Binder design against an HMA domain-containing protein

The target, an HMA domain-containing protein from Pseudomonadota: MIELVLKDMTCGHCEKRVEQAVKQADPAARLTFDLPKHIVRIETALSLSDVIAILTEAGYPPSA

The starting antibody Fv, with heavy (HC) and light (LC) chains each numbered sequentially: VH: QVQLVQSGAEVKKPGASVKVSCKAFGYTFTDYEMHWVRQAPGQGLEWVGWIYPRISITNYAQKFQGRVTMTRDTSISTAYMELSRLRSDDTAVYYCARLVIPSGDDPHEDYWGQGTMVTVSS VL: DIQMTQSPSSVSASVGDRVTIACRASQSAYKYLNWYQQRPGKAPQLLIYAADKLDSGVPSRFSGSGSGTDFTLTINSLQPEDFATYYCQQGWDASDTFGGGTKLEIK

A model of the two together, with the target as the first chain:
């Protein structure tokens, strides 16, 4: 379970973009969102570094 | 200045396909969704879908699933909407638009293309 | 897709009147709702975003309210330029569906 803060994820469009960006790389990934806290939780076979790279390219660089 | 310039009017027969282009100027094309919205003569606005050009992610209205394909060419800042198996009730003006994200974090104005009339008649 | 039911479909009113237009969403859209004005032969123009925030340059006689499933656009003291068609649009489920529109006509 990977948990990341995405400060730029502020609406349902953002959730859709994040979900599809990860699922392009891992179609079996499962994502849950806490939009008020800007948190995504990702169950995936991808490494943390791969997920960070994918989200950064999609325009949602994770916070430290 | 943000500007969206669309391809010219099209006349098609039922069963054909149409591909409308929308070239973006004055902003970073990959940073914003491009929406497609149509309006049949004398009728209301109908959302068709959007594409996020950075990574070519799309979302289509359920009514158009299986008939619409949205693509882009980031090297020329151009979005495309292709609608297949046309029927007479697809006759409409088709707009591309960069819409405000409803969350409201950034008060950018909406920007609309000039519209492309697509007429489907036998 | 969240479906938007807009009412009334048309309304006749006089300059100076107060008009209220409603939208109902088939499931919660939270505050992810825009209102647009469209004059004949023109592209739509944004009036209100995030249910209740006026777009830049929009007169204060326009206001929006609501959240969840029930939303309202109010125009206080109608002006001649306000006779147009108004649309709501939701953006929560990322399927930016429009209401059917409300045509505001001069009485």
């Amino acid at each position: 379970m990977i948990e990341l803060v995405l400060k730029d994820m502020t609406c349902g469009h953002c959730e859709k973009r994040v979900e599809q960006a990860v699922k392009q790389a891992d179609p079996a990934a499962r994502l849950t969102f806490d939009l008020p806290k800007h948190i995504v939780r990702i169950e995936t076979a991808l490494s943390l570094s791969d997920v960070i790279a994918i989200l950064t390219e999609a325009g949602y660089p994770p916070s430290a | 200045q943000v500007q969206l310039v669309q391809s010219g009017a099209e006349v098609k027969k039922p069963g054909a396909s149409v591909k409308v282009s929308c070239k973006a100027f004055g902003y970073t094309f990959t940073d914003y969704e491009m929406h497609w919205v149509r309006q049949a003569p004398g009728q209301g606005l109908e959302w068709v879908g959007w594409i996020y050009p950075r990574i070519s992610i799309t979302n289509y209205a359920q009514k158009f699933q299986g008939r619409v394909t949205m693509t882009r060419d980031t090297s020329i800042s151009t979005a495309y909407m292709e609608l297949s198996r046309l029927r007479s009730d697809d006759t409409a003006v088709y707009y591309c638009a960069r819409l405000v994200i409803p969350s409201g974090d950034d008060p950018h104005e909406d920007y609309w293309g000039q519209g492309t009339m697509v007429t489907v008649s036998s | 897709d969240i479906q938007m039911t807009q009412s009334p479909s048309s309304v006749s009113a006089s300059v100076g009147d107060r008009v209220t237009i409603a939208c109902r969403a088939s499931q919660s859209a939270y505050k992810y709702l825009n209102w647009y004005q469209q004059r004949p032969g023109k592209a739509p123009q944004l009036l209100i975003y995030a249910a209740d925030k006026l777009d830049s340059g929009v007169p204060s006689r326009f206001s929006g309210s609501g959240s969840g499933t029930d939303f309202t656009l109010t125009i206080n003291s109608l002006q001649p330029e306000d006779f147009a068609t108004y649309y709501c649009q939701q953006g929560w489920d990322a399927s930016d569906t429009f209401g059917g529109g409300t045509k505001l006509e001069i009485k």

Every structure here, and every verdict on binding, is computed rather than measured.

1. We begin with HC isoleucine 55 to leucine and LC tryptophan 92 to tyrosine. The isoleucine rests against target Ala21 and Ala58, its backbone hydrogen-bonded to Gln24, while the tryptophan meets target Leu35. Next to the parent sequence, this mutant is predicted to bind worse. It yields no reliable pose, so the cause stays open.

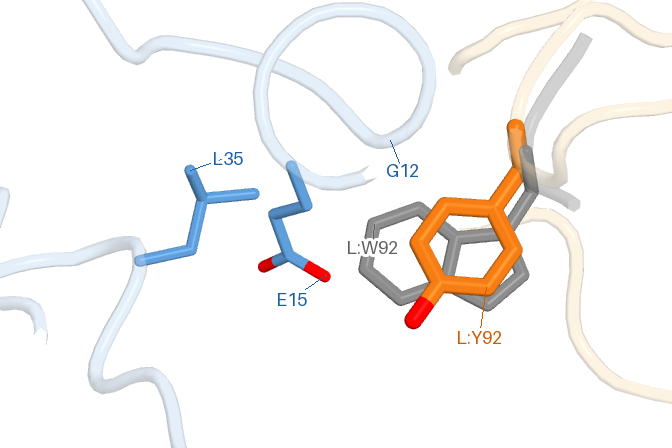
LC tryptophan 92 (gray) to tyrosine (orange), overlaid on the parent pose, with target Gly12, Glu15 and Leu35 in blue. Each close-up shows one of several predicted models, with close polar atoms joined by dashes; the text counts only contacts that most of the models share.

2. Next come HC threonine 58 to serine and HC asparagine 59 to aspartate. The threonine grazes target Gln20, and the asparagine lies against target Lys16. The mutant is expected to bind less avidly than the parent sequence. Aspartate could in principle pair with lysine, but we have no dependable structure to check.

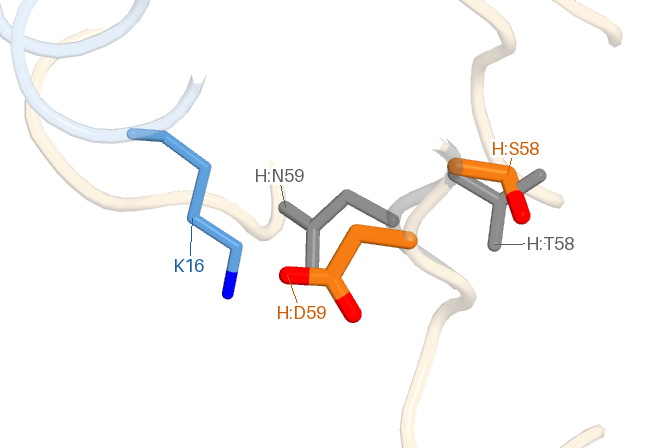
HC threonine 58 to serine and asparagine 59 to aspartate, overlaid on the parent pose beside target Lys16.

3. Now take HC tyrosine 52 to phenylalanine, HC serine 56 to tryptophan and LC aspartate 96 to glycine. On the target, the tyrosine contacts Arg17 and hydrogen-bonds to the Ala58 backbone, the serine brushes Gln24, and the aspartate hydrogen-bonds to His13. Per the predictions, the trio appears to boost binding, and it becomes the parent sequence. HC Phe52 lies against target Arg17 and Ala58, the HC Trp56 backbone bonds to target Gln24, and LC Gly96 makes no lasting contact. HC Trp50 gains target Arg17, and HC Arg54 and Ile55 gain target Glu57. Rearranged packing may outweigh the lost hydrogen bonds.

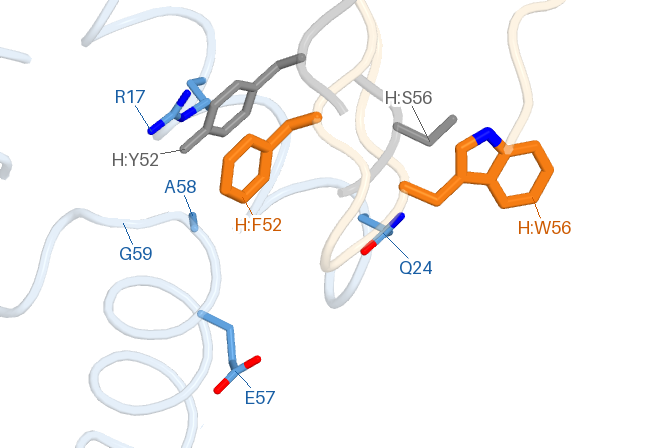
HC tyrosine 52 to phenylalanine and serine 56 to tryptophan, with target Arg17, Gln24 and Ala58.

4. Here we have HC aspartate 105 to serine and LC aspartate 93 to serine. The first aspartate has no stable partner, and the second skims target Gly12 and His13. As modelled, the mutant probably binds more strongly, and we keep both replacements. The LC Ser93 backbone hydrogen-bonds to target His13, HC Ser105 grazes target Asp8, and HC Pro102 settles onto target Cys11. Shedding negative charge near target Asp8 may contribute.

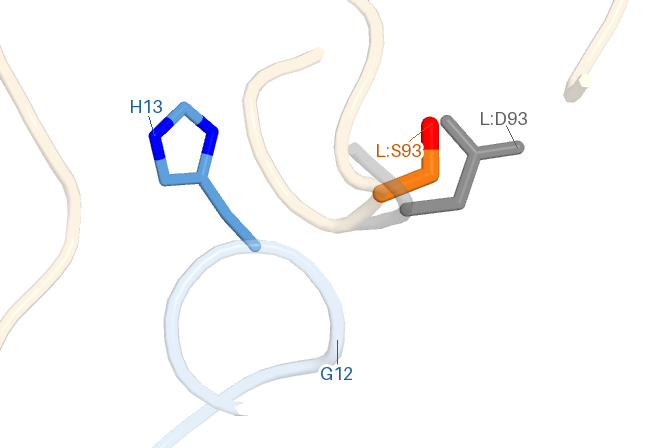
LC aspartate 93 to serine, with target Gly12 and His13.

5. Consider HC phenylalanine 52 to threonine with LC alanine 94 to tyrosine. The phenylalanine covers target Arg17 and Ala58, and the alanine touches target Lys16. Next to the parent sequence, predicted binding is far worse. No trustworthy pose emerges, so lost aromatic packing and crowding by the tyrosine are only guesses.

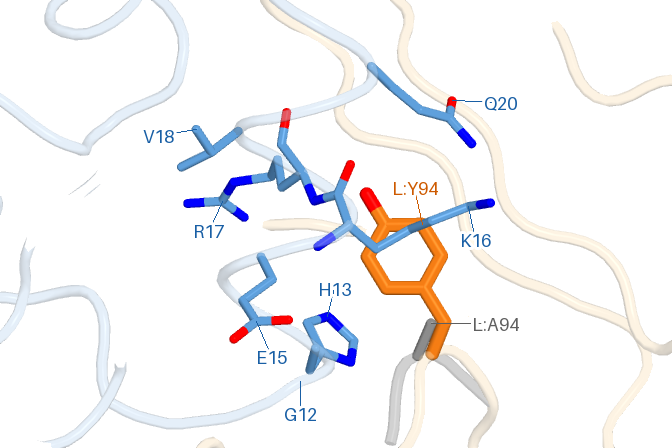
LC alanine 94 to tyrosine, overlaid on the parent pose near target His13, Lys16 and Arg17.

6. This mutant combines HC glutamate 33 to aspartate and HC isoleucine 55 to phenylalanine. The glutamate hydrogen-bonds to target His13 and salt-bridges Arg17; the isoleucine contacts target Ala21, Gln24, Glu57 and Ala58. By calculation, it should bind less avidly than the parent sequence. HC Asp33 keeps its partners, but HC Phe55 loses target Ala21, and backbone bonds from HC Trp56 and Thr58 disappear. The ring may displace this loop, despite new contacts with target Lys16 and Glu57.

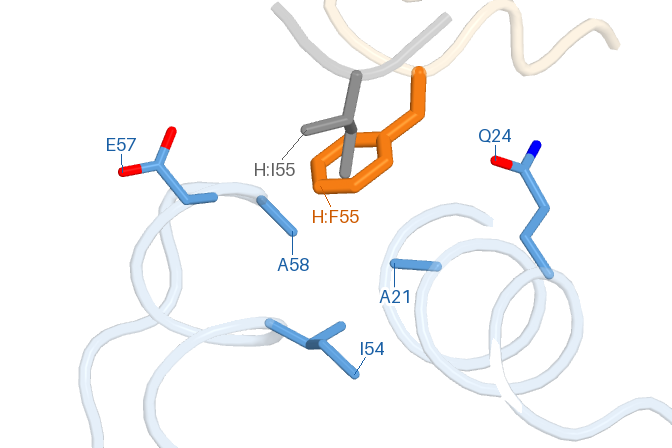
HC isoleucine 55 to phenylalanine, with target Ala21, Gln24, Glu57 and Ala58.

7. We turn to HC proline 107 to phenylalanine and LC glycine 91 to threonine. The proline has no persistent target contact, and the glycine just reaches target His13. Per the modelling, the pair appears to boost binding, and both carry forward. HC Phe107 remains unengaged, and LC Thr91 only brushes target Cys11 and His13, so the contacts don't explain the gain.

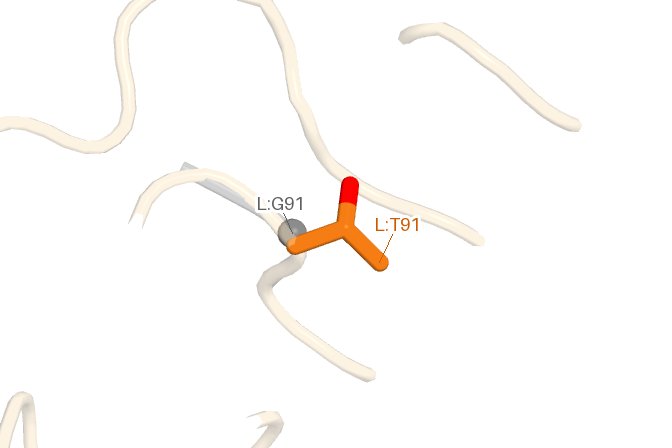
LC glycine 91 to threonine, with no target residue near enough to draw.

8. Next are HC phenylalanine 52 to aspartate and HC isoleucine 57 to leucine. The ring sits on target Arg17 and Ala58, the isoleucine on target Gln20 and Ala21. As computed, the mutant probably binds far less strongly. HC Asp52 salt-bridges target Arg17 but leaves Ala58, HC Leu57 adds target Arg17, and HC Ile55 loses target Ala21. A charge pair seems a poor substitute for the ring's broad surface.

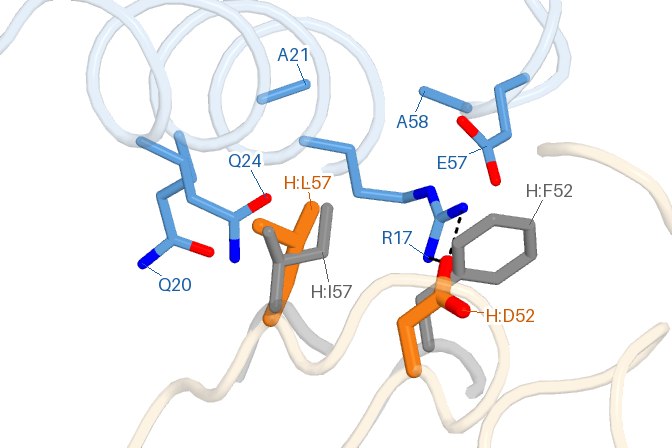
HC phenylalanine 52 to aspartate and isoleucine 57 to leucine, with target Arg17, Gln20, Ala21 and Ala58.

9. HC isoleucine 55 to phenylalanine returns, now with HC proline 102 to asparagine. The isoleucine meets target Ala21, Gln24, Glu57 and Ala58, and the proline meets target Cys11. Next to the parent sequence, the mutant is predicted to bind worse. HC Phe55 holds those contacts, but HC Asn102 lets go of the cysteine, and HC Trp50 trades target Arg17 for Lys16. Either change could be responsible.

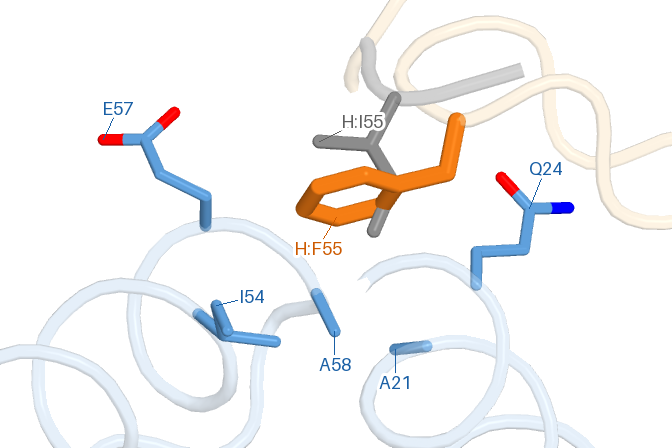
HC isoleucine 55 to phenylalanine, among target Ala21, Ile54, Glu57 and Ala58.

10. Now take HC threonine 58 to phenylalanine, LC tyrosine 32 to tryptophan and LC serine 93 to arginine. The threonine and serine backbones hydrogen-bond to target Gln20 and His13, respectively; the tyrosine bonds to target Thr10 and leans on Cys11. The mutant is expected to bind far less avidly than the parent sequence. HC Phe58 keeps its bond, but LC Trp32 disengages and LC Arg93 merely grazes target His13. The larger LC side chains may not fit here.

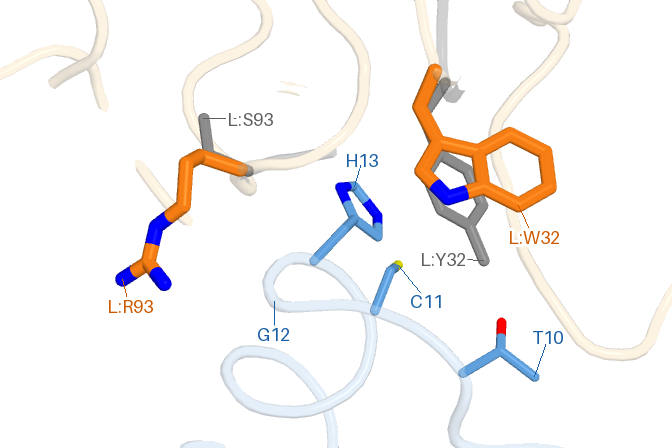
LC tyrosine 32 to tryptophan and serine 93 to arginine, with target Thr10, Cys11 and His13.

11. Here HC isoleucine 55 to leucine joins HC isoleucine 57 to leucine. The first isoleucine contacts target Ala21, Gln24, Glu57 and Ala58, the second target Gln20 and Ala21. Per the predictions, the pair appears to boost binding, and both enter the parent sequence. HC Leu57 keeps its partners, HC Leu55 gives up target Ala21, and HC Trp56 loses its bond to target Gln24. The contacts offer no explanation, though leucine's different branching may fit more comfortably.

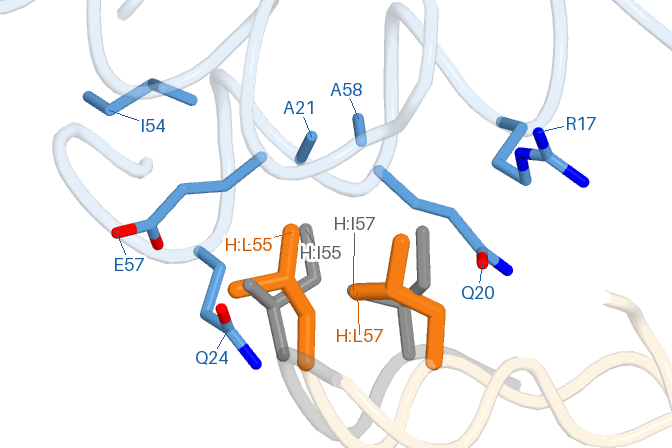
HC isoleucines 55 and 57 to leucine, with target Gln20, Ala21, Glu57 and Ala58.

12. We move to HC leucine 57 to isoleucine and HC proline 102 to valine. The leucine rests on target Gln20 and Ala21, the proline on target Cys11. As modelled, the mutant probably binds far less strongly. Its pose is uncertain. Proline's rigidity may matter, or HC Leu55 may need its fellow leucine.

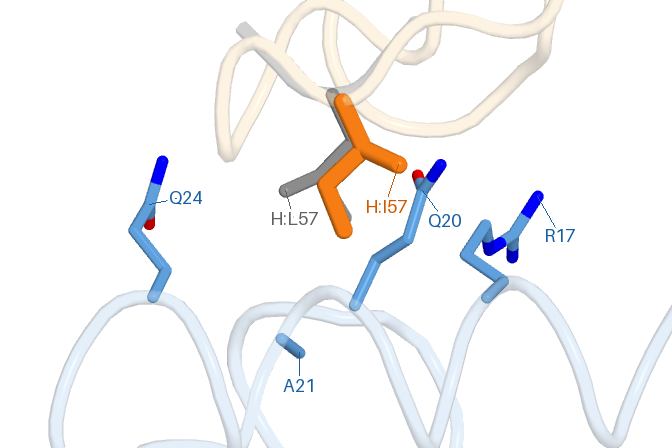
HC leucine 57 to isoleucine, overlaid on the parent pose near target Gln20 and Ala21.

13. Consider HC serine 103 to isoleucine with LC tryptophan 92 to histidine. The serine skims target Asp8, Thr10 and Cys14. The tryptophan covers target Cys11, Gly12 and Leu35, bonding backbone to backbone with Gly12 and His13. Next to the parent sequence, the mutant is predicted to bind about equally well, and it is not kept. HC Ile103 makes only glancing contacts, while LC His92 retains target Cys11 and the backbone bonds, which may matter more than ring size.

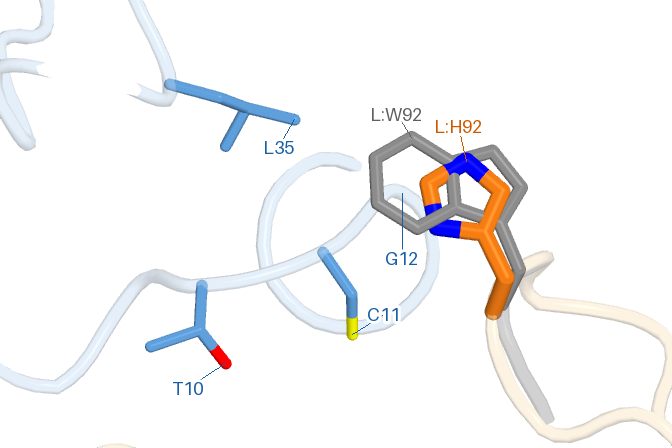
LC tryptophan 92 to histidine, with target Cys11, Gly12 and Leu35.

14. Next come HC glutamate 33 to tyrosine and LC threonine 91 to arginine. The glutamate holds target His13 and Arg17, and the threonine brushes target Cys11 and His13. By calculation, the mutant should bind less avidly than the parent sequence. The pose changes: HC Tyr33 lies on target Ile54 and Glu57, and LC Arg91 salt-bridges target Glu57. Losing the acidic anchor may unseat the original arrangement.

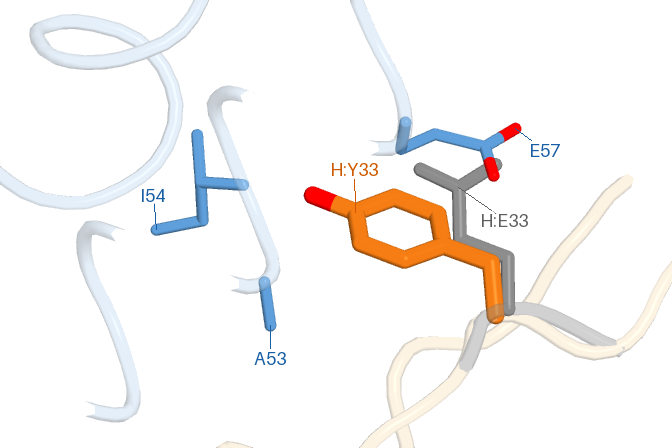
HC glutamate 33 to tyrosine, with the parent overlaid on the new pose beside target Ala53, Ile54 and Glu57.

15. Now we pair HC glutamate 33 to aspartate with LC serine 93 to glycine. The glutamate engages target His13 and Arg17, and the serine backbone bonds to that histidine. Per the modelling, the pair appears to compromise binding. HC Asp33 keeps its polar bonds but no longer nestles against target His13, LC Gly93 loses the backbone bond, and HC Pro102 leaves target Cys11. A shorter acid and a floppier loop may loosen this patch, despite gains elsewhere.

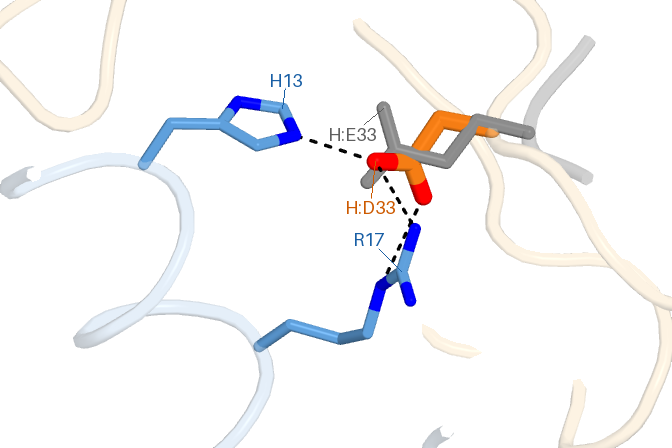
HC glutamate 33 to aspartate, with target His13 and Arg17.

The best design is mutant 11, predicted to bind far better than the start: VH: QVQLVQSGAEVKKPGASVKVSCKAFGYTFTDYEMHWVRQAPGQGLEWVGWIFPRLWLTNYAQKFQGRVTMTRDTSISTAYMELSRLRSDDTAVYYCARLVIPSGSDFHEDYWGQGTMVTVSS VL: DIQMTQSPSSVSASVGDRVTIACRASQSAYKYLNWYQQRPGKAPQLLIYAADKLDSGVPSRFSGSGSGTDFTLTINSLQPEDFATYYCQQTWSASGTFGGGTKLEIK

It carries HC Phe52, Leu55, Trp56, Leu57, Ser105 and Phe107, with LC Thr91, Ser93 and Gly96. These arrive in groups, so none earns individual credit.

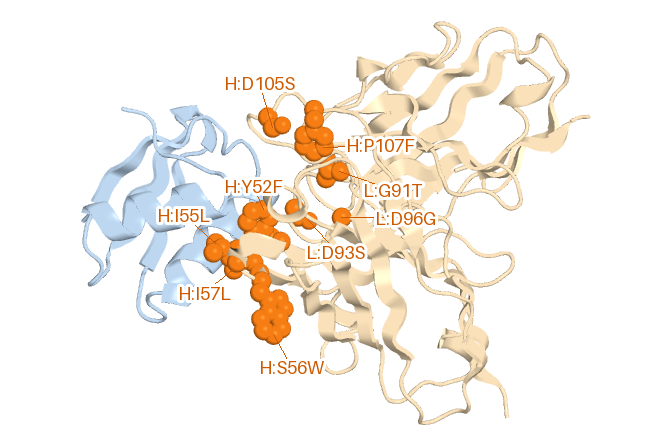
The final complex, target pale blue and binder pale orange, with side chains that differ from the start as orange spheres.

So what does this target want? The predictions favor a long acid, HC Glu33, at target His13 and Arg17, flanked by aromatic HC Trp50 and Phe52. They favor paired leucines at HC 55 and 57 against the target helices bearing Ala58 and Ala21. Around target Cys11, they favor rigid HC Pro102, hydrogen-bonding LC Tyr32 and a ring at LC 92, followed by small LC Ser93 and Ala94 toward target His13 and Lys16.

With the caveat that no replacement is tested alone, the predictions disfavor shortening or removing the HC 33 acid, losing the HC 52 ring, placing phenylalanine at HC 55, replacing HC Pro102, and adding bulk at LC 32, 93 or 94.